# Nanobody variants against a DUF960 protein

The target is a DUF960 domain-containing protein from Bacillota.

Target sequence: MFKKNNRYVTIGVNEEVDIRLQLIMWSMIDKLKEEGNVELDYLQVFKIRKEENKIVISQRQEVPEYSCTYEIDIEDIQIEDEIKVYVIDSGEYSTMLFPSEY

Starting nanobody, numbered sequentially along the chain: QLQLVESGGGLVQAGGSMRLSCAASGTISNYYVGWHRQAPGKQRELVAKIGGDNTYYDDSVKGRFTISRDNTKNTVYLQMNSLKVEDTAVYYCAAILFGEEPVRYWGQGTQVTVSS

Predicted starting complex, target first:
Amino acid sequence: MFKKNNRYVTIGVNEEVDIRLQLIMWSMIDKLKEEGNVELDYLQVFKIRKEENKIVISQRQEVPEYSCTYEIDIEDIQIEDEIKVYVIDSGEYSTMLFPSEY
Amino acid sequence: QLQLVESGGGLVQAGGSMRLSCAASGTISNYYVGWHRQAPGKQRELVAKIGGDNTYYDDSVKGRFTISRDNTKNTVYLQMNSLKVEDTAVYYCAAILFGEEPVRYWGQGTQVTVSS
């Protein structure tokens, strides 16, 4: 699941989500895969918000249950509300998309 | 709420074939639907899934199992060929619709027992 050479991002996510955040979300999946302690779910749910000067990214999957939070000091990214992003493995591809784009 | 009912399980000899059905209480064309299995003492694992035109198979079942969907019957099938004793498990159907709050619905499971 989530092979590195078949990863796609929707036009919507690519335009609205800073590339650095996109790369971090992929890296959080890669870290979970590399650790090997928890099987990957084919739906990964990310929530991104800004708390003062920090960007907070949470990752969640249901089966098996897993969650993780990552904080980043990035000052030039503005987030007014929480952004929800999905990463879905379809089999041969993975796609990063907004819930509304599904 | 979407309800899922599995059927088609039972006892089969190794090398045999079996077809599982997952009947949904409503339209499932927009759902990702998967088959999971849980052997005694093991965690539930994804066996196969179908979403849109895409399929996925666990390496342990590739070439032996086939997932398919009939949207007119709101039913997903798992055709299992060349069954092995290691395929013995409870098989669960699961469906998920992605929206603001994704919800995964589960069937009650059907027992598959492969005897040598």

All structures and effects come from computing and comparing predicted complexes, not from measurement.

## 1. D53G/F98L/V103K

The binder's F98, in CDR3, rests against target Y42, L43, Y86, I88 and Y102, while its D53 (CDR2) and V103 (CDR3) make no lasting contact. What does D53G/F98L/V103K do?

Predicted binding is improved, and this variant becomes the current lead. L98 keeps all those partners except Y42, and G53 and K103 stay off the target. Binder G52 gains a backbone hydrogen bond to target Y93, and binder N54 meets target E92. Leucine may fit the hydrophobic patch more easily, but the gain cannot be assigned to one replacement.

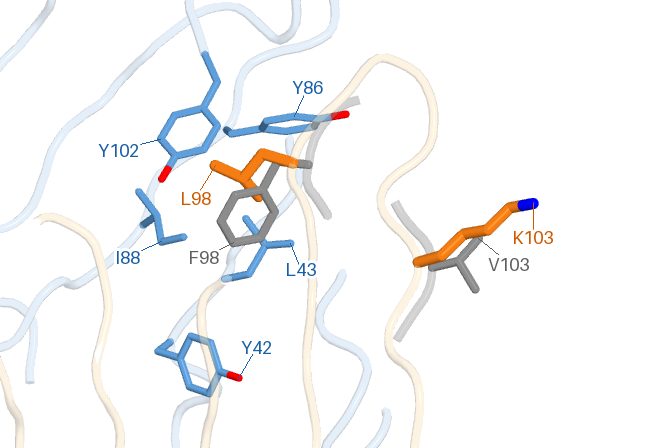
F98L and V103K, with old side chains gray, new ones orange, and target Y42, L43, Y86, I88 and Y102 blue. In every panel, a dashed line is a polar contact in that particular model; the text follows the consensus of the predictions, so the two can differ.

## 2. N54G/T55L/R104H

In CDR2, N54 touches target S90 and E92, and T55 grazes target S90 and G91. In CDR3, R104 forms salt bridges with target D41 and E62 and leans on V63. How does N54G/T55L/R104H fare?

Predicted binding is greatly reduced, and no reliable complex emerges. Histidine, shorter and mostly neutral, probably cannot maintain the salt bridges, though the CDR2 replacements may contribute.

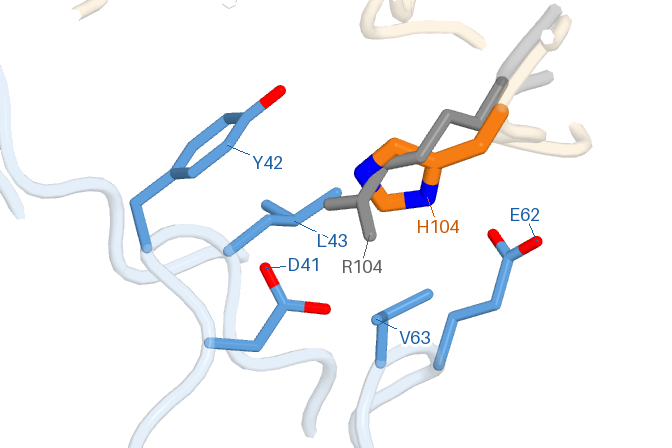
R104H beside target D41, E62 and V63.

## 3. K103V

The binder's K103 has no consistent partner on the target. Does restoring valine with K103V matter?

Predicted binding is essentially unchanged, so K103 stays. Valine finds no partner either, which suggests that the first variant's gain came from its other replacements.

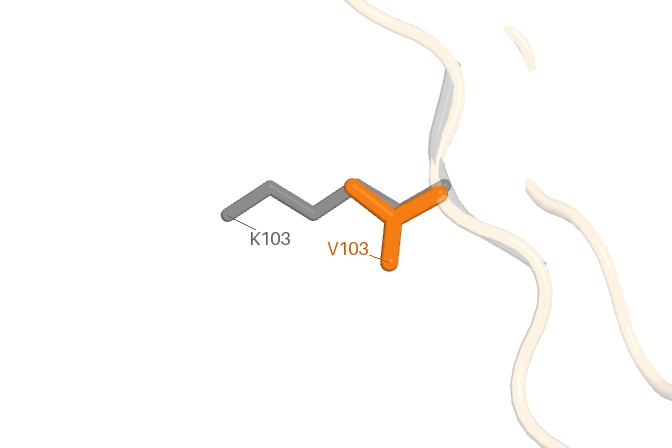
K103V, with no target residue near enough to show.

## 4. G34F/N54H/R104T

G34 in CDR1 does not engage the target, whereas binder N54 meets target S90 and E92, and binder R104 pairs with target D41 and E62. What follows from G34F/N54H/R104T?

The calculation strongly disfavors it and cannot place the binder with confidence. Threonine lacks arginine's charge and reach, and a ring replacing glycine could crowd its neighbors. Either might explain the loss.

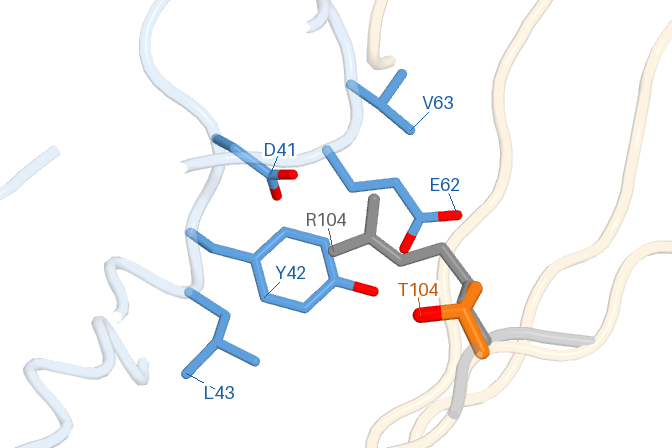
R104T, overlaid on the current lead's pose, near target D41, E62 and V63.

## 5. I96V

I96 in CDR3 lies against target Y42. What happens when I96V trims it by one carbon?

Predicted binding stays about level, and the current lead keeps isoleucine. Valine still reaches target Y42, so the missing carbon apparently adds little.

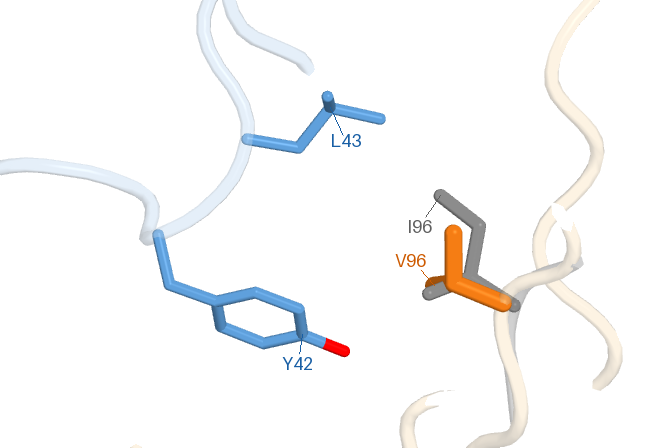
I96V next to target Y42 and L43.

## 6. P102I

P102 in CDR3 sits against target L43 and Y86. How does P102I affect the interface?

It is predicted to weaken binding, and proline stays. Isoleucine keeps both partners and adds target V45, while binder I96 gains target L43. However, binder E100 loses a backbone hydrogen bond to target Y86, and binder R104 leaves target V63. Proline's rigid ring probably holds a loop shape worth more than the added packing.

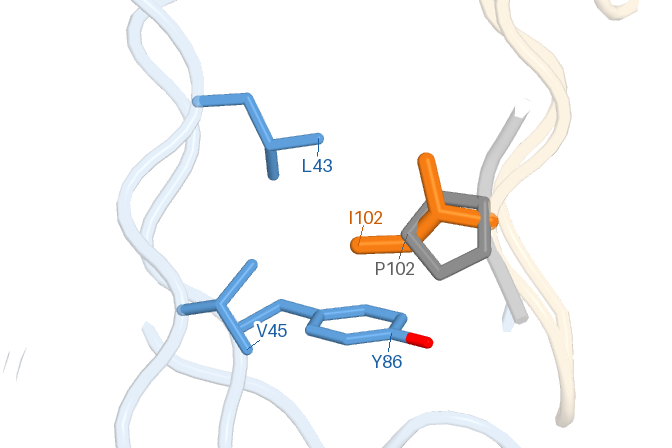
P102I among target L43, V45 and Y86.

## 7. G53D/I96L

The binder's G53 makes no persistent contact, and its I96 touches target Y42. What is the effect of G53D/I96L?

Predicted binding is greatly improved, making this the current lead. L96 reaches target L43 as well as Y42, while D53 stays clear. The gain comes despite lost hydrogen bonds from binder Y32 and G52 to target S90 and Y93, respectively, and lost contact between binder N54 and target E92. Leucine branches farther from the backbone and plausibly fills this hydrophobic spot better, although its effect is not isolated.

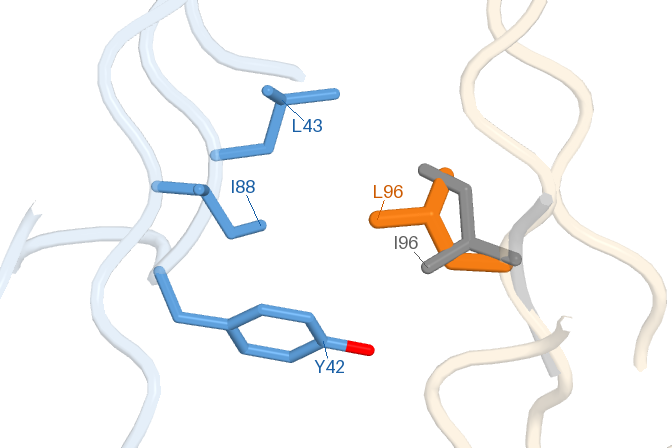
I96L with target Y42, L43 and I88.

## 8. N54Q/L98M/R104N

Binder N54 now touches target S90 and hydrogen-bonds to Y93. Binder L98 covers target L43, Y86, I88 and Y102, and binder R104 bridges target D41 and E62. Where does N54Q/L98M/R104N stand?

It is predicted to weaken binding severely, leaving no dependable binding geometry. The first two replacements are fairly conservative, so the lost charge at 104 is the likeliest cause.

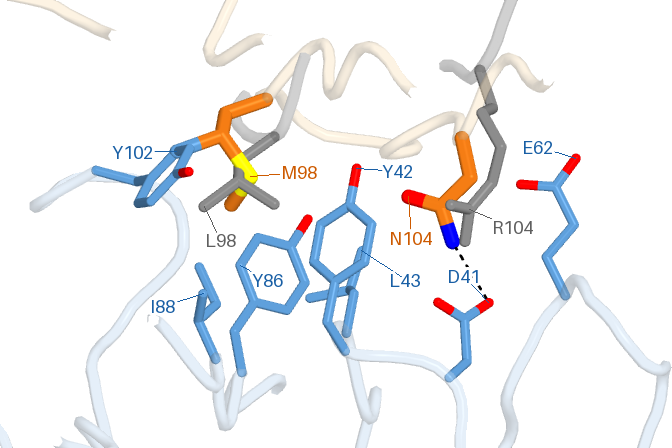
R104N and L98M near target D41, E62, Y86, I88 and Y102.

## 9. R104M

Binder R104 both pairs with target D41 and E62 and rests against V63. What does a long, uncharged side chain do here, in R104M alone?

Predicted binding is sharply reduced, and the binder's placement becomes uncertain. This time the loss belongs to position 104. Methionine can offer packing but no salt bridge, so the acidic site appears to need arginine's charged tip.

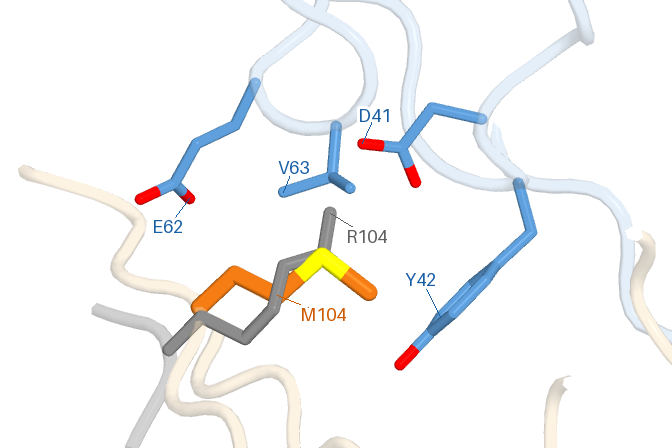
R104M facing target D41, Y42, E62 and V63.

## 10. N54Y/L98V/P102I

Binder N54 contacts target S90 and Y93. The binder's L98 and P102 share target L43 and Y86, with L98 extending to I88 and Y102. How does N54Y/L98V/P102I compare?

The calculation disfavors it. Y54 lies against target E92 and Y93, and I102 keeps proline's partners, but V98 loses target L43 and I88. Binder Y32 gains a hydrogen bond to target Y102, while backbone bonds vanish from binder N30 to Y102 and from binder E100 to target K84 and Y86. An underfilled patch and a shifted loop could both contribute.

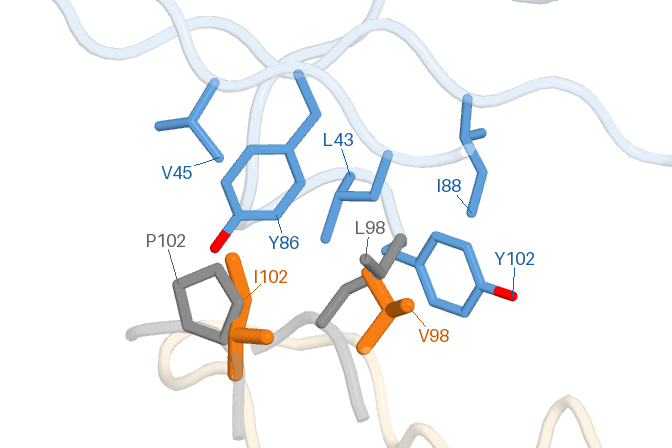
L98V and P102I against target L43, Y86, I88 and Y102.

## 11. Y32H/N54Y/L96I

Y32 in CDR1 touches target Y42 and I88, binder N54 meets target S90 and Y93, and binder L96 spans target Y42 and L43. What comes of Y32H/N54Y/L96I?

Predicted binding is much reduced, with no trustworthy complex to inspect. Undoing the leucine at 96 is a plausible cause given variant 7, and altering another neighbor of target Y42 may compound it.

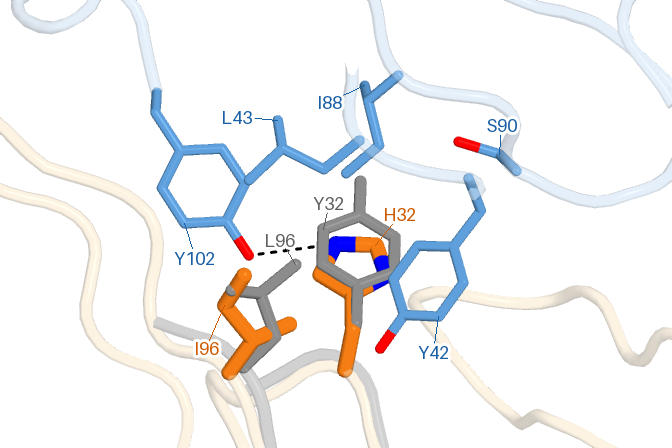
Y32H and L96I around target Y42, L43 and I88.

## 12. N54Y/E100P/P102I

The backbone of E100 in CDR3 hydrogen-bonds to target K84 and Y86. Binder P102 adjoins target L43 and Y86, and binder N54 contacts target S90 and Y93. What does N54Y/E100P/P102I bring?

It is heavily disfavored by the calculation, which settles on no convincing arrangement. Proline has no amide hydrogen and restricts the backbone, so moving it from 102 to 100 may disrupt the loop's hydrogen bonds. The individual effects remain unresolved.

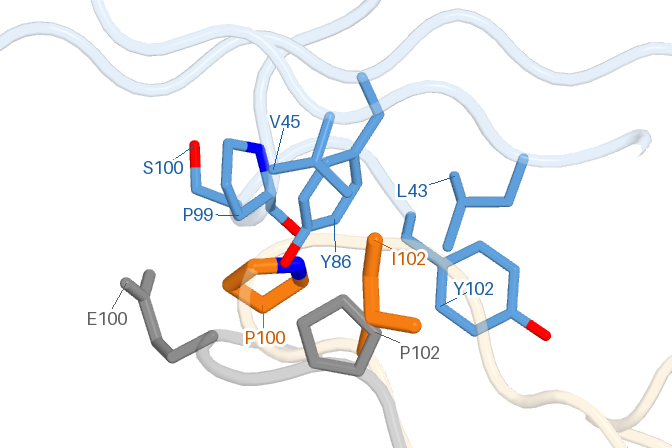
E100P and P102I, superimposed on the current lead's pose, near target L43, Y86 and Y102.

## 13. N54H

Binder N54 touches target S90 and hydrogen-bonds to Y93. What does N54H do by itself?

There is little change in predicted binding, and asparagine is retained. Histidine rests against target S90 and Y93 and hydrogen-bonds to E92, apparently an even trade. This points to G34F or R104T as the problem in variant 4.

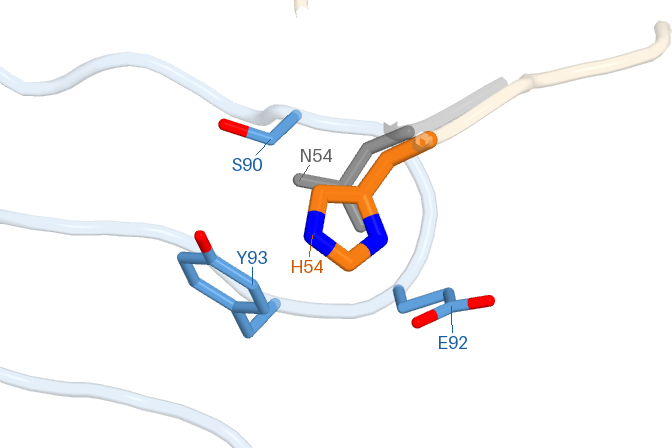
N54H alongside target S90, E92 and Y93.

## 14. K49Y/R104N

K49 in CDR2 touches target Y42 and S90 and holds D89 through a salt bridge and a hydrogen bond to its backbone. Binder R104 pairs with target D41 and E62. How is K49Y/R104N judged?

Predicted binding is drastically reduced, and the complex is poorly defined. Both replacements remove positive charges facing acidic residues. Since losing R104 alone is already so costly, this says little about K49 itself.

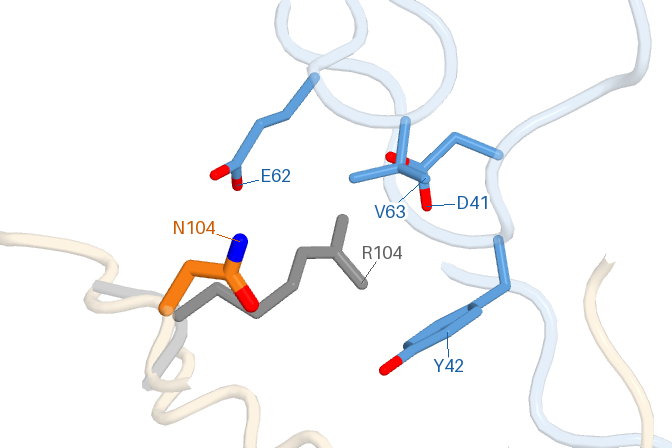
R104N, placed on the current lead's pose, by target D41, E62 and V63.

## 15. T55A

T55 in CDR2 only brushes target S90, G91 and E92. Does T55A make a difference?

Predicted binding is about the same, so threonine remains. Alanine still skims target S90 and G91. Binder Y32 gains a hydrogen bond to target S90 as binder K49 and N54 leave it, and N54 picks up target E92. Position 55 seems peripheral.

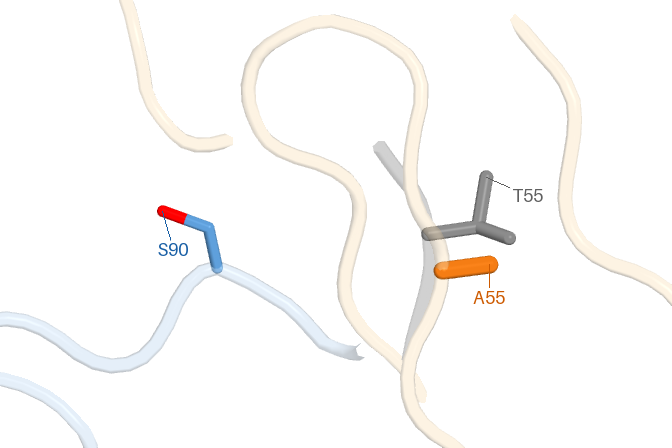
T55A near target S90.

## 16. G51Y

G51 in CDR2 has no side chain and no regular target contact. What happens when G51Y adds an aromatic ring?

The replacement is predicted to strengthen binding and joins the current lead. Y51 makes only glancing contact with target S90 and Y102. Binder Y32 gains a hydrogen bond to S90, while binder K49 and N54 lose touch with it. Similar shifts brought no gain in variant 15, so the contacts do not readily explain this result.

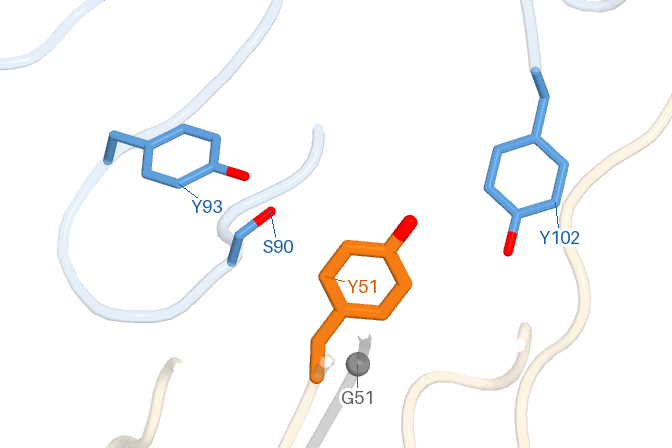
G51Y with target S90, Y93 and Y102.

## 17. Y56F

Y56 in CDR2 lies against target M1. What does removing its hydroxyl with Y56F do?

The calculation has no clear preference, and tyrosine is kept. Phenylalanine also meets target M1, suggesting that the ring supplies the contact.

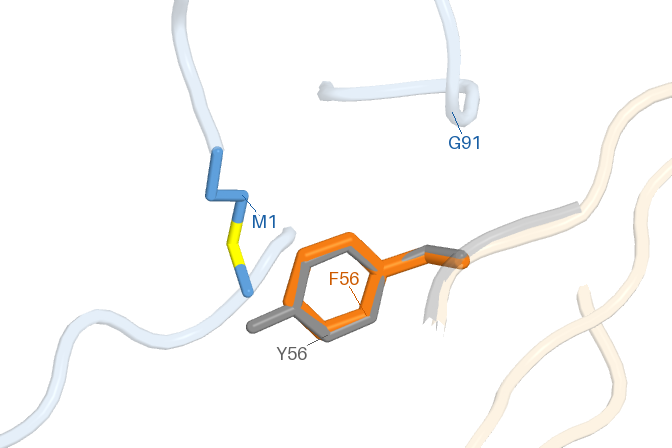
Y56F beside target M1 and G91.

## 18. Y32H/Y51F

Binder Y32 touches target I88 and S90, hydrogen-bonding to the latter, while binder Y51 grazes target S90 and Y102. How does Y32H/Y51F turn out?

Predicted binding is roughly unchanged, and neither replacement is adopted. H32 contacts target Y42, I88 and S90 without the hydrogen bond, F51 brushes target S90 and Y93, and binder K49 loses its salt bridge to target D89. Those polar links seem dispensable here, or are offset by the new packing.

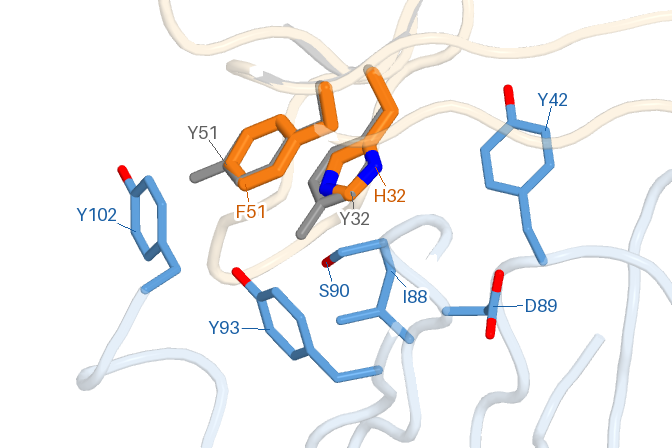
Y32H and Y51F amid target Y42, I88, S90, Y93 and Y102.

## The resulting design

Variant 16 is the best overall. It differs from the start by G51Y/I96L/F98L/V103K, with greatly improved predicted binding and a confidently modelled interface.

Final sequence: QLQLVESGGGLVQAGGSMRLSCAASGTISNYYVGWHRQAPGKQRELVAKIYGDNTYYDDSVKGRFTISRDNTKNTVYLQMNSLKVEDTAVYYCAALLLGEEPKRYWGQGTQVTVSS

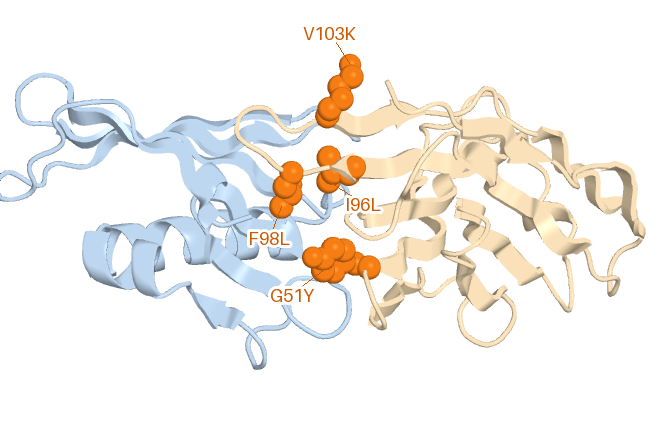
The whole final complex, with the target pale blue, the binder pale orange, and side chains that differ from the start as orange spheres.

## What this target wants from a binder

The predictions favor a CDR3 that combines charge pairing with well-fitted hydrophobic side chains. The clearest preference is arginine at binder position 104, facing target D41 and E62. Leucines at binder positions 96 and 98 suit the target patch of Y42, L43, Y86, I88 and Y102, though each arrived with other replacements. Proline at 102 appears to support the backbone hydrogen bonds from binder E100 to target K84 and Y86.

Elsewhere on the binder, tyrosine is favored over glycine at 51. Histidine at 54, alanine at 55, phenylalanine at 56 and valine at 103 are each tolerated, as is the pair Y32H/Y51F.

The predictions argue against replacing the binder's R104 or P102 and, less certainly, against valine at 98, proline at 100 or a return to isoleucine at 96. Extra hydrophobic contact is not favored when it comes at the expense of the loop's backbone hydrogen bonds.